Target, the bacterial glutathione transferase FosA: MITGLNHLNLSVSNIEKSFSFYTQKLNCKPLAKWKRGAYLLAGDLWLCLSLKSNTDSQISSDYTHYAFTVTPEKLKWYRQNIEQLNLNLWQENTSEGDSLYILDPDHHKLELHIGNWQTRLAATKQNPYEDMIFFD

Starting minibinder, 76 residues: GFEEMAARLIAALEEIARQLAEGMTPEEAQEAIQRLRAANDEMLEAMDSFSEEDQKLFEAMQNASVYLIQKAQELQ

None of these binders was made or assayed, so every structure and binding effect below is a computed prediction.

## Step 1: positions 40 and 59

When p.Asn40Arg/p.Glu59Ser was introduced, the predicted complex was weaker. In the starting binder, Asn40 on helix 2 hydrogen-bonded to target Ser20, and Glu59 on helix 3 lay against the like-charged target Glu16. Removing that acid might have eased repulsion, but the variant could not be placed reliably on FosA, and neither change could be blamed alone. The starting design remained the parent sequence.

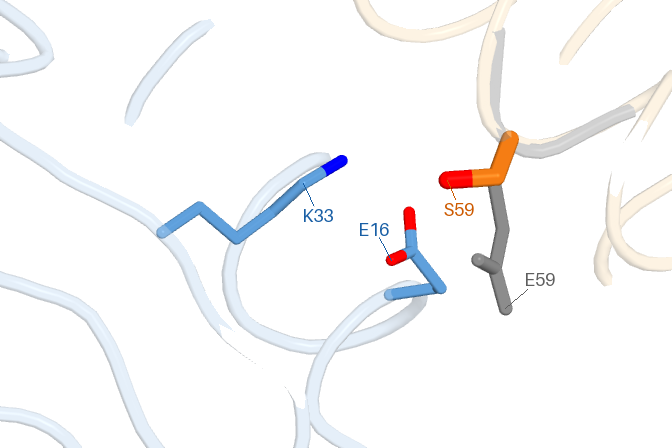
Close-up of p.Glu59Ser near target Glu16 and Lys33, with the variant laid onto the earlier pose (old side chain gray, new one orange, target residues blue). Here and below, any dashes link polar atoms that lie close in one sampled model; the discussion ignores those that don't recur across predictions.

## Step 2: positions 40 and 63

The outcome of p.Asn40Ser/p.Asn63Arg was a predicted loss of binding. Binder Asn40 and Asn63 had hydrogen-bonded to target Ser20 and Lys33, respectively. Serine may have been too short, or arginine repelled by the lysine, but the variant's binding mode was too uncertain to tell. Neither change was kept.

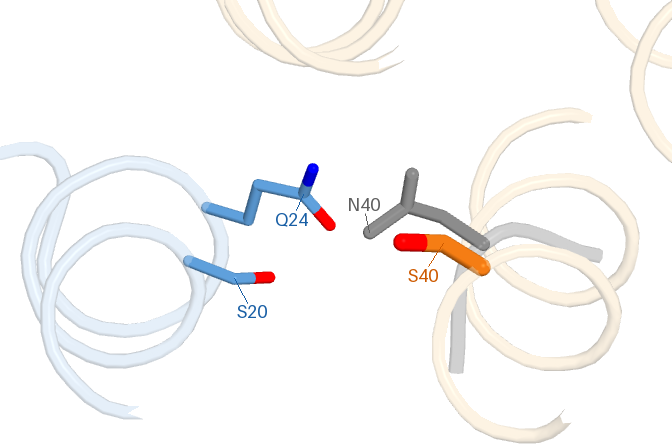
Close-up of p.Asn40Ser with target Ser20 and Gln24.

## Step 3: position 44

The change p.Leu44Asp weakened predicted affinity for FosA. Leu44, on binder helix 2, had rested against target Glu16 and Lys17, whose side chains offer nonpolar stems beneath their charged tips. Aspartate probably covered those stems poorly, though no dependable pose emerged to show it. The parent sequence kept leucine.

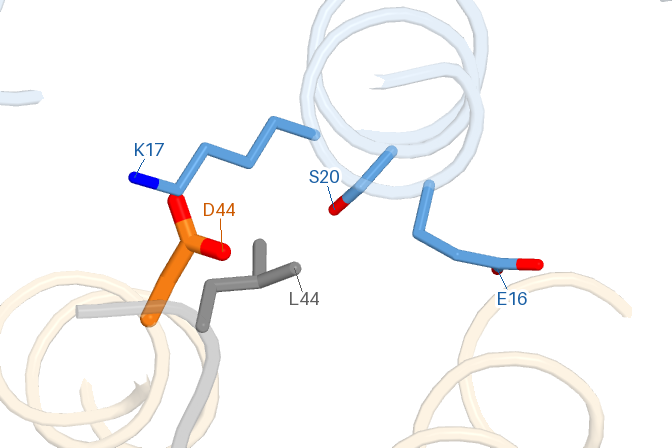
Close-up of p.Leu44Asp with target Glu16, Lys17 and Ser20.

## Step 4: position 44

With p.Leu44Arg, the computed verdict for binding was impairment. Arginine could in principle have paired with target Glu16, yet the model found no convincing placement for this binder. Since both charges had fared worse, leucine's nonpolar contact with target Glu16 and Lys17 seemed to be what mattered. The change was dropped.

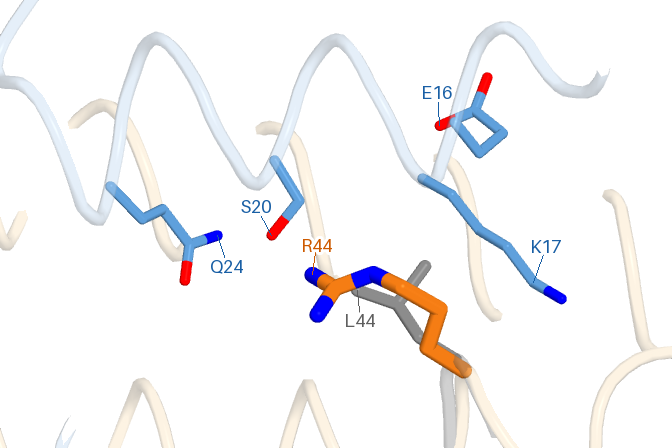
Close-up of p.Leu44Arg with target Glu16, Lys17, Ser20 and Gln24, the variant laid onto the earlier pose.

## Step 5: positions 44 and 76

Carrying p.Leu44Gln/p.Gln76Lys, the binder was predicted to bind less readily. Its position on FosA was again unresolved. Gln76, at the binder's C-terminus, had made no lasting target contact, so losing Leu44 was the likelier cause, although the pair was not separated. Both changes were discarded.

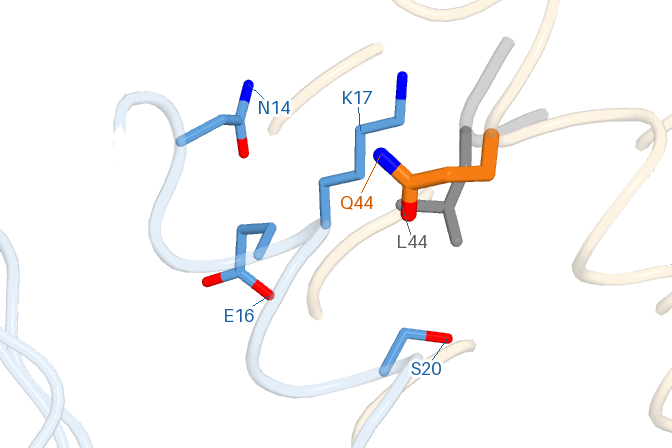
Close-up of p.Leu44Gln with target Asn14, Glu16, Lys17 and Ser20.

## Step 6: position 37

The model said p.Arg37Ile greatly strengthened the interface. Arg37, on binder helix 2, had hydrogen-bonded to the backbone of target Gln24 while touching that residue and Leu85. Isoleucine gave up the bond but nestled against target Gln24, Lys25 and Leu85. A compact hydrophobe plausibly suited this spot better than a flexible positive side chain close to a lysine.

Elsewhere, binder Asn40 gained contact with target Gln24 and binder Gln70 bonded to the backbone of target Cys28, while binder Gln62 lost its hydrogen bonding to target Glu16. This variant became the parent sequence.

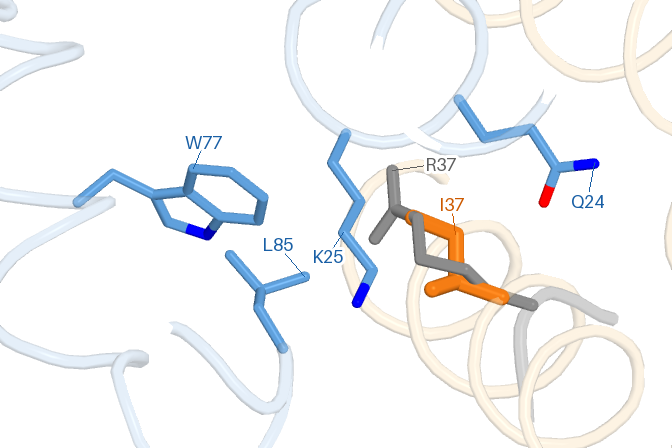
Close-up of p.Arg37Ile with target Gln24, Lys25, Trp77 and Leu85.

## Step 7: positions 65 and 66

When p.Ser65Pro/p.Val66Asp went in, the modelled complex was far weaker. On binder helix 3, Ser65 had only grazed target Gln24, but Val66 had sat among target Phe19, Thr23, Gln24 and Pro30. Proline tends to disrupt a helix, and burying aspartate in a largely nonpolar patch is costly. Either could explain why no trustworthy pose was found, and neither was retained.

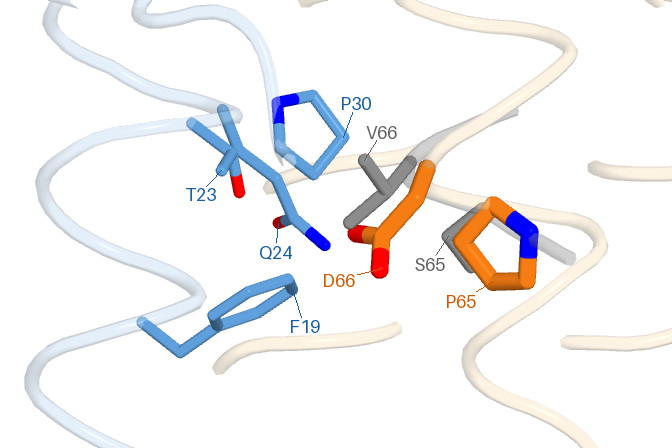
Close-up of p.Ser65Pro/p.Val66Asp with target Phe19, Thr23, Gln24 and Pro30.

## Step 8: position 70

The result of p.Gln70Lys was a loss of predicted binding. Gln70, on binder helix 3, had hydrogen-bonded to the backbone of target Thr23 and Cys28 and leaned on target Pro30. Lysine merely brushed target Asn27, suggesting that the amide's fit to that backbone mattered.

Binder Ile33 picked up target Trp77, but binder Asn63 lost its bond to target Lys33, and binder Val66 lost touch with target Gln24. The parent sequence kept glutamine.

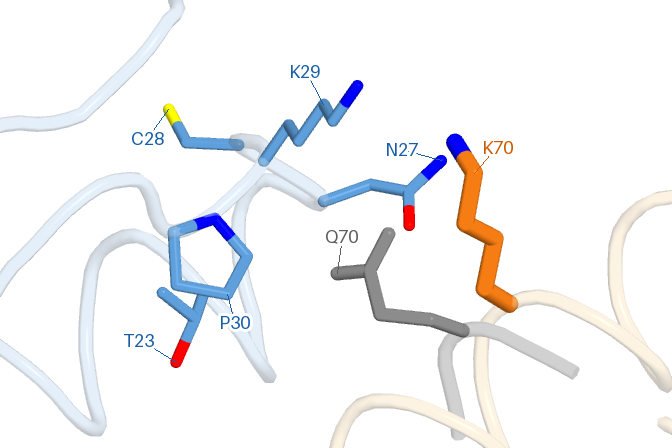
Close-up of p.Gln70Lys with target Thr23, Asn27, Cys28, Lys29 and Pro30.

## Step 9: position 48

The change p.Asp48Ala left predicted affinity about as it was. Asp48, on binder helix 2, had only skimmed target Asn14, and alanine made no consistent contact, so this position looked peripheral. Binder Ile33 again met target Trp77, with no evident benefit. The change was not carried forward.

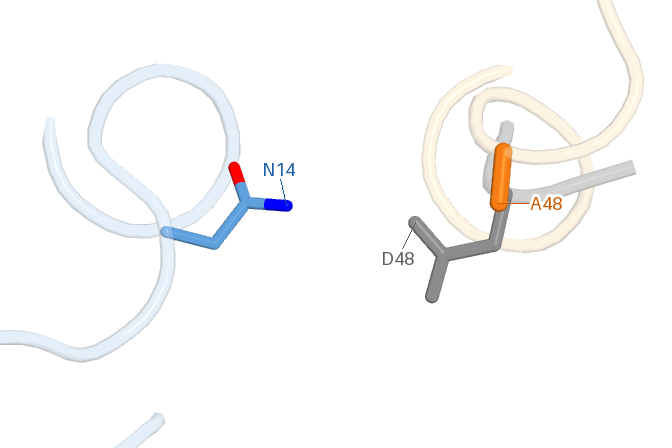
Close-up of p.Asp48Ala with target Asn14.

## Step 10: position 34

With p.Gln34Phe, the predicted verdict was a large improvement in binding. Gln34, on binder helix 2, had hydrogen-bonded to target Asn81. Phenylalanine instead spread across a helical patch formed by target Trp77, Asn81, Gln84 and Leu85. Covering that partly hydrophobic surface apparently outweighed the lost bond, even though binder Gln30 stopped packing against target Trp77 and binder Ile37 lost target Leu85. Phe34 joined Ile37 in the parent sequence.

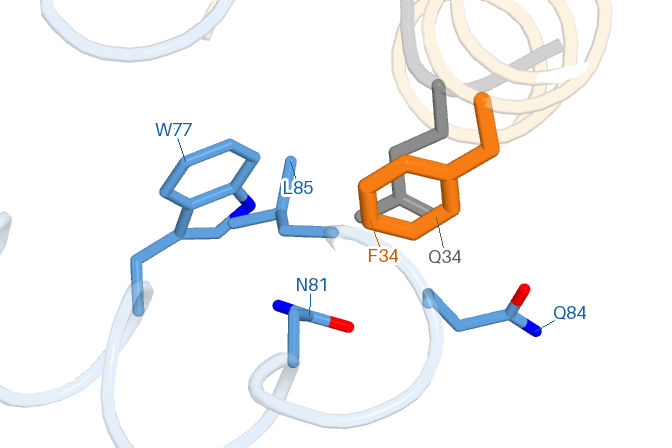
Close-up of p.Gln34Phe with target Trp77, Asn81, Gln84 and Leu85.

## Step 11: position 70

Bearing p.Gln70Tyr, the binder was expected to bind far less readily. Tyrosine lay against target Lys29 and made none of glutamine's hydrogen bonds to the backbone of target Thr23 and Cys28. As with lysine, a larger side chain seemed unable to stand in for a well-placed amide. Gln70 stayed.

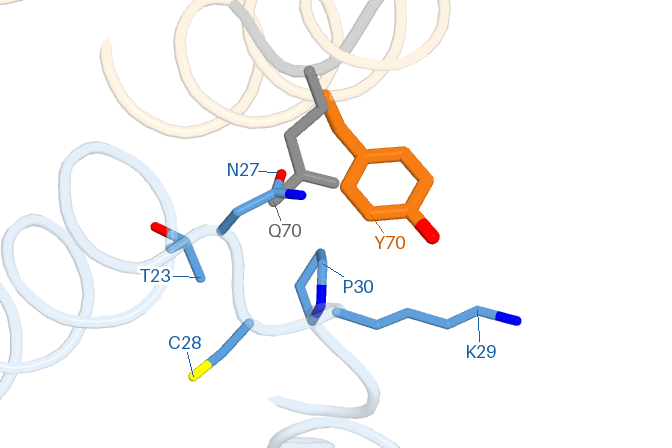
Close-up of p.Gln70Tyr with target Thr23, Asn27, Cys28, Lys29 and Pro30.

## Step 12: positions 62 and 63

According to the model, p.Gln62Met/p.Asn63Tyr strengthened the interface. On binder helix 3, Gln62 had been only loosely touching target Glu16, Ser20 and Gln24, whereas methionine settled against target Glu16 and Phe19. Tyr63 preserved asparagine's hydrogen bond to target Lys33 and added packing against that lysine and target Phe19.

Binder Asn40 also gained a hydrogen bond to target Gln24, and binder Glu45 a salt bridge to target Lys17. Better burial of Phe19 was a reasonable explanation, but the credit belonged to the pair. Both changes entered the parent sequence.

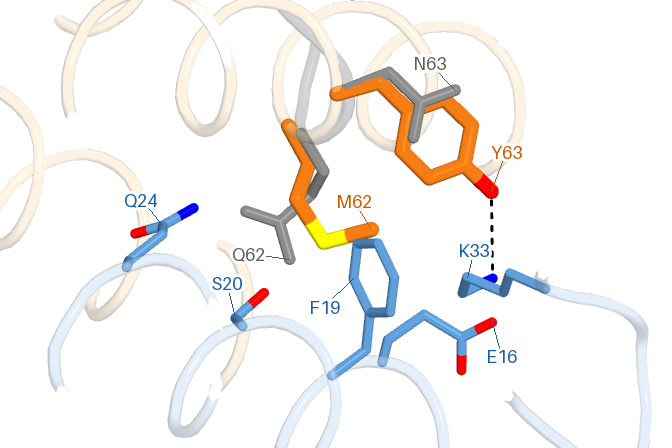
Close-up of p.Gln62Met/p.Asn63Tyr with target Glu16, Phe19, Ser20, Gln24 and Lys33.

## Step 13: positions 40 and 66

Once p.Asn40Thr/p.Val66His was introduced, the computed complex was much weaker. Binder Thr40 still hydrogen-bonded to target Gln24 but lacked asparagine's packing there. Binder His66 kept valine's contacts with target Thr23 and Pro30 and lost Gln24.

Binder Tyr63 lost target Phe19 and its bond to target Lys33, and binder Gln70 lost its bond to the target Thr23 backbone. New contacts from binder Ser65 to target Gln24 and binder Gln73 to target Asn27 did not compensate. The bulkier, more polar histidine may have unseated helix 3, though Thr40 could have contributed. Neither change was kept.

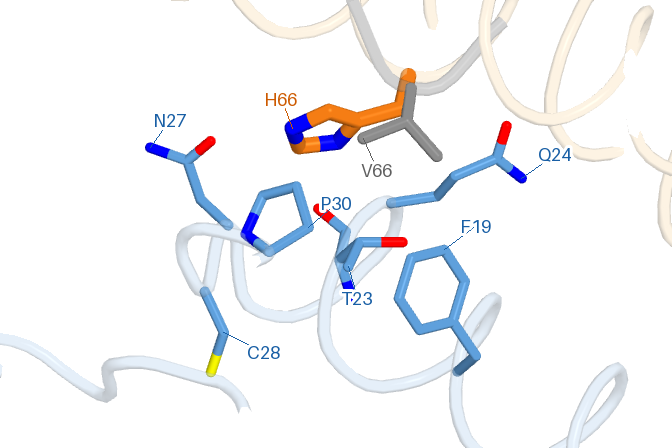
Close-up of p.Val66His with target Phe19, Thr23, Gln24, Asn27, Cys28 and Pro30.

## Step 14: position 34

The outcome of p.Phe34Met was no real change in predicted binding. Methionine reached the same target residues as phenylalanine: Trp77, Asn81, Gln84 and Leu85. This suggested that the patch called for nonpolar bulk and did not require an aromatic ring. The parent sequence retained Phe34.

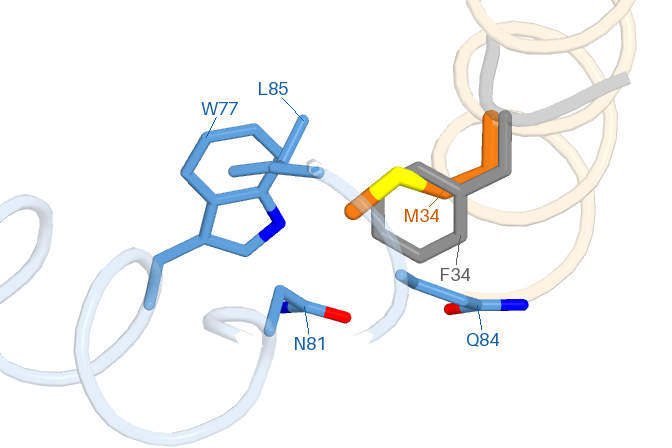
Close-up of p.Phe34Met with target Trp77, Asn81, Gln84 and Leu85.

## Step 15: positions 62 and 70

The pair p.Met62Gln/p.Gln70Thr lowered predicted affinity. Binder Gln62 hydrogen-bonded to target Ser20 in place of methionine's packing against target Glu16 and Phe19. Binder Thr70 only grazed target Asn27, probably too short to reach the backbone that glutamine had engaged.

Binder Tyr63 again lost target Phe19 and its bond to target Lys33, and the salt bridge from binder Glu45 to target Lys17 disappeared. Because the changes came together, the value of Met62 alone remained unsettled. The parent sequence stood.

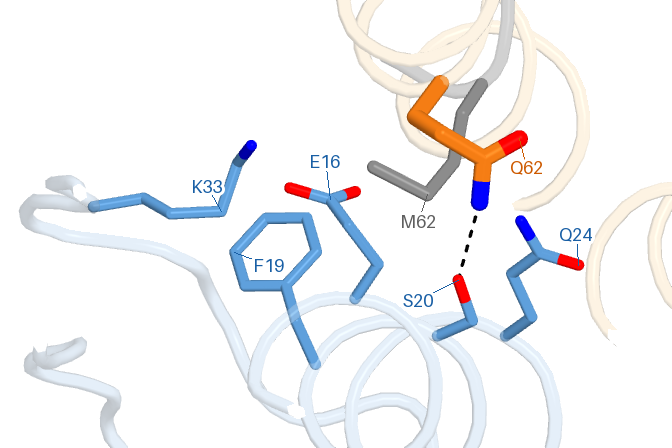
Close-up of p.Met62Gln with target Glu16, Phe19, Ser20, Gln24 and Lys33.

## Step 16: positions 34 and 44

For p.Phe34Gly/p.Leu44Tyr, the modelled verdict was severe impairment of binding. Binder Gly34 made only faint contact with target Trp77, Gln84 and Leu85. Binder Gln30 and Ile33 now packed against Trp77, and binder Ile37 against Leu85, but Gln30 lost its hydrogen bond to Trp77.

Binder Tyr44 kept leucine's contacts with target Glu16 and Lys17, adding target Ser20 and a bond to the Glu16 backbone. However, binder Glu45 lost its salt bridge to Lys17 and binder Met47 lost Glu16. Removing the phenylalanine, with glycine's poor helix propensity, was a plausible cause, though tyrosine was never assessed alone. Both changes were discarded.

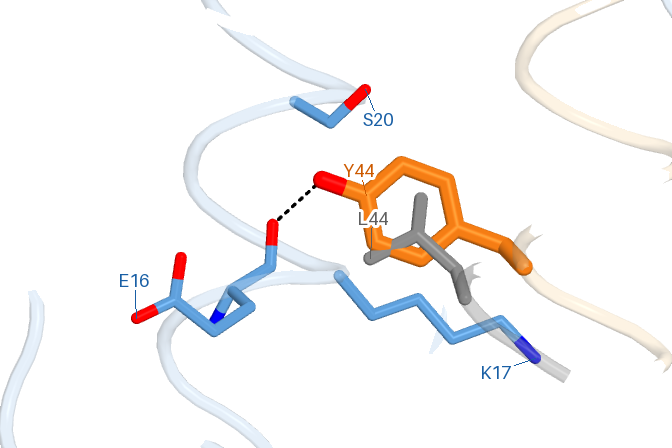
Close-up of p.Leu44Tyr with target Glu16, Lys17 and Ser20.

## The final design and what the predictions favored

The best design was the one from step 12, carrying p.Gln34Phe/p.Arg37Ile/p.Gln62Met/p.Asn63Tyr. It was predicted to bind far better than the starting binder, with a confidently modelled interface.

Final sequence: GFEEMAARLIAALEEIARQLAEGMTPEEAQEAIFRLIAANDEMLEAMDSFSEEDQKLFEAMMYASVYLIQKAQELQ

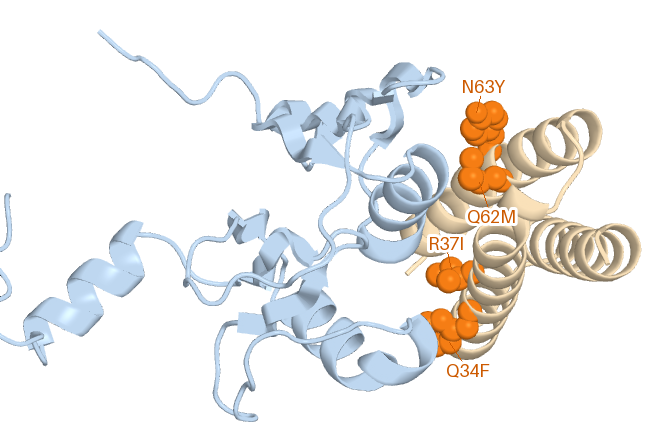
The whole final complex, with the target pale blue, the binder pale orange and side chains that differ from the start as orange spheres.

On binder helix 2, the predictions favored a large hydrophobe at 34, phenylalanine or methionine, over the target's Trp77 and Leu85 patch. They also favored isoleucine at 37 beside target Gln24 and Lys25, and leucine at 44 across target Glu16 and Lys17. Polar support came from binder Gln30 and Asn40, hydrogen-bonded to target Trp77 and Gln24, and from binder Asp41 and Glu45, paired with target Lys25 and Lys17. Of these, only Asn40 was varied, and never alone.

On binder helix 3, they favored Met62 and Tyr63 together around target Phe19, with the tyrosine also bonded to target Lys33. Valine suited position 66 against target Thr23, Gln24 and Pro30, and glutamine suited 70, where it reached the backbone of target Thr23 and Cys28.

The predictions argued against charge at binder position 44, and against lysine or tyrosine at 70. With less certainty, because the changes were paired, they also disfavored polar residues at 66, threonine at 70, replacing Asn40, and putting proline or glycine into the contacting helices.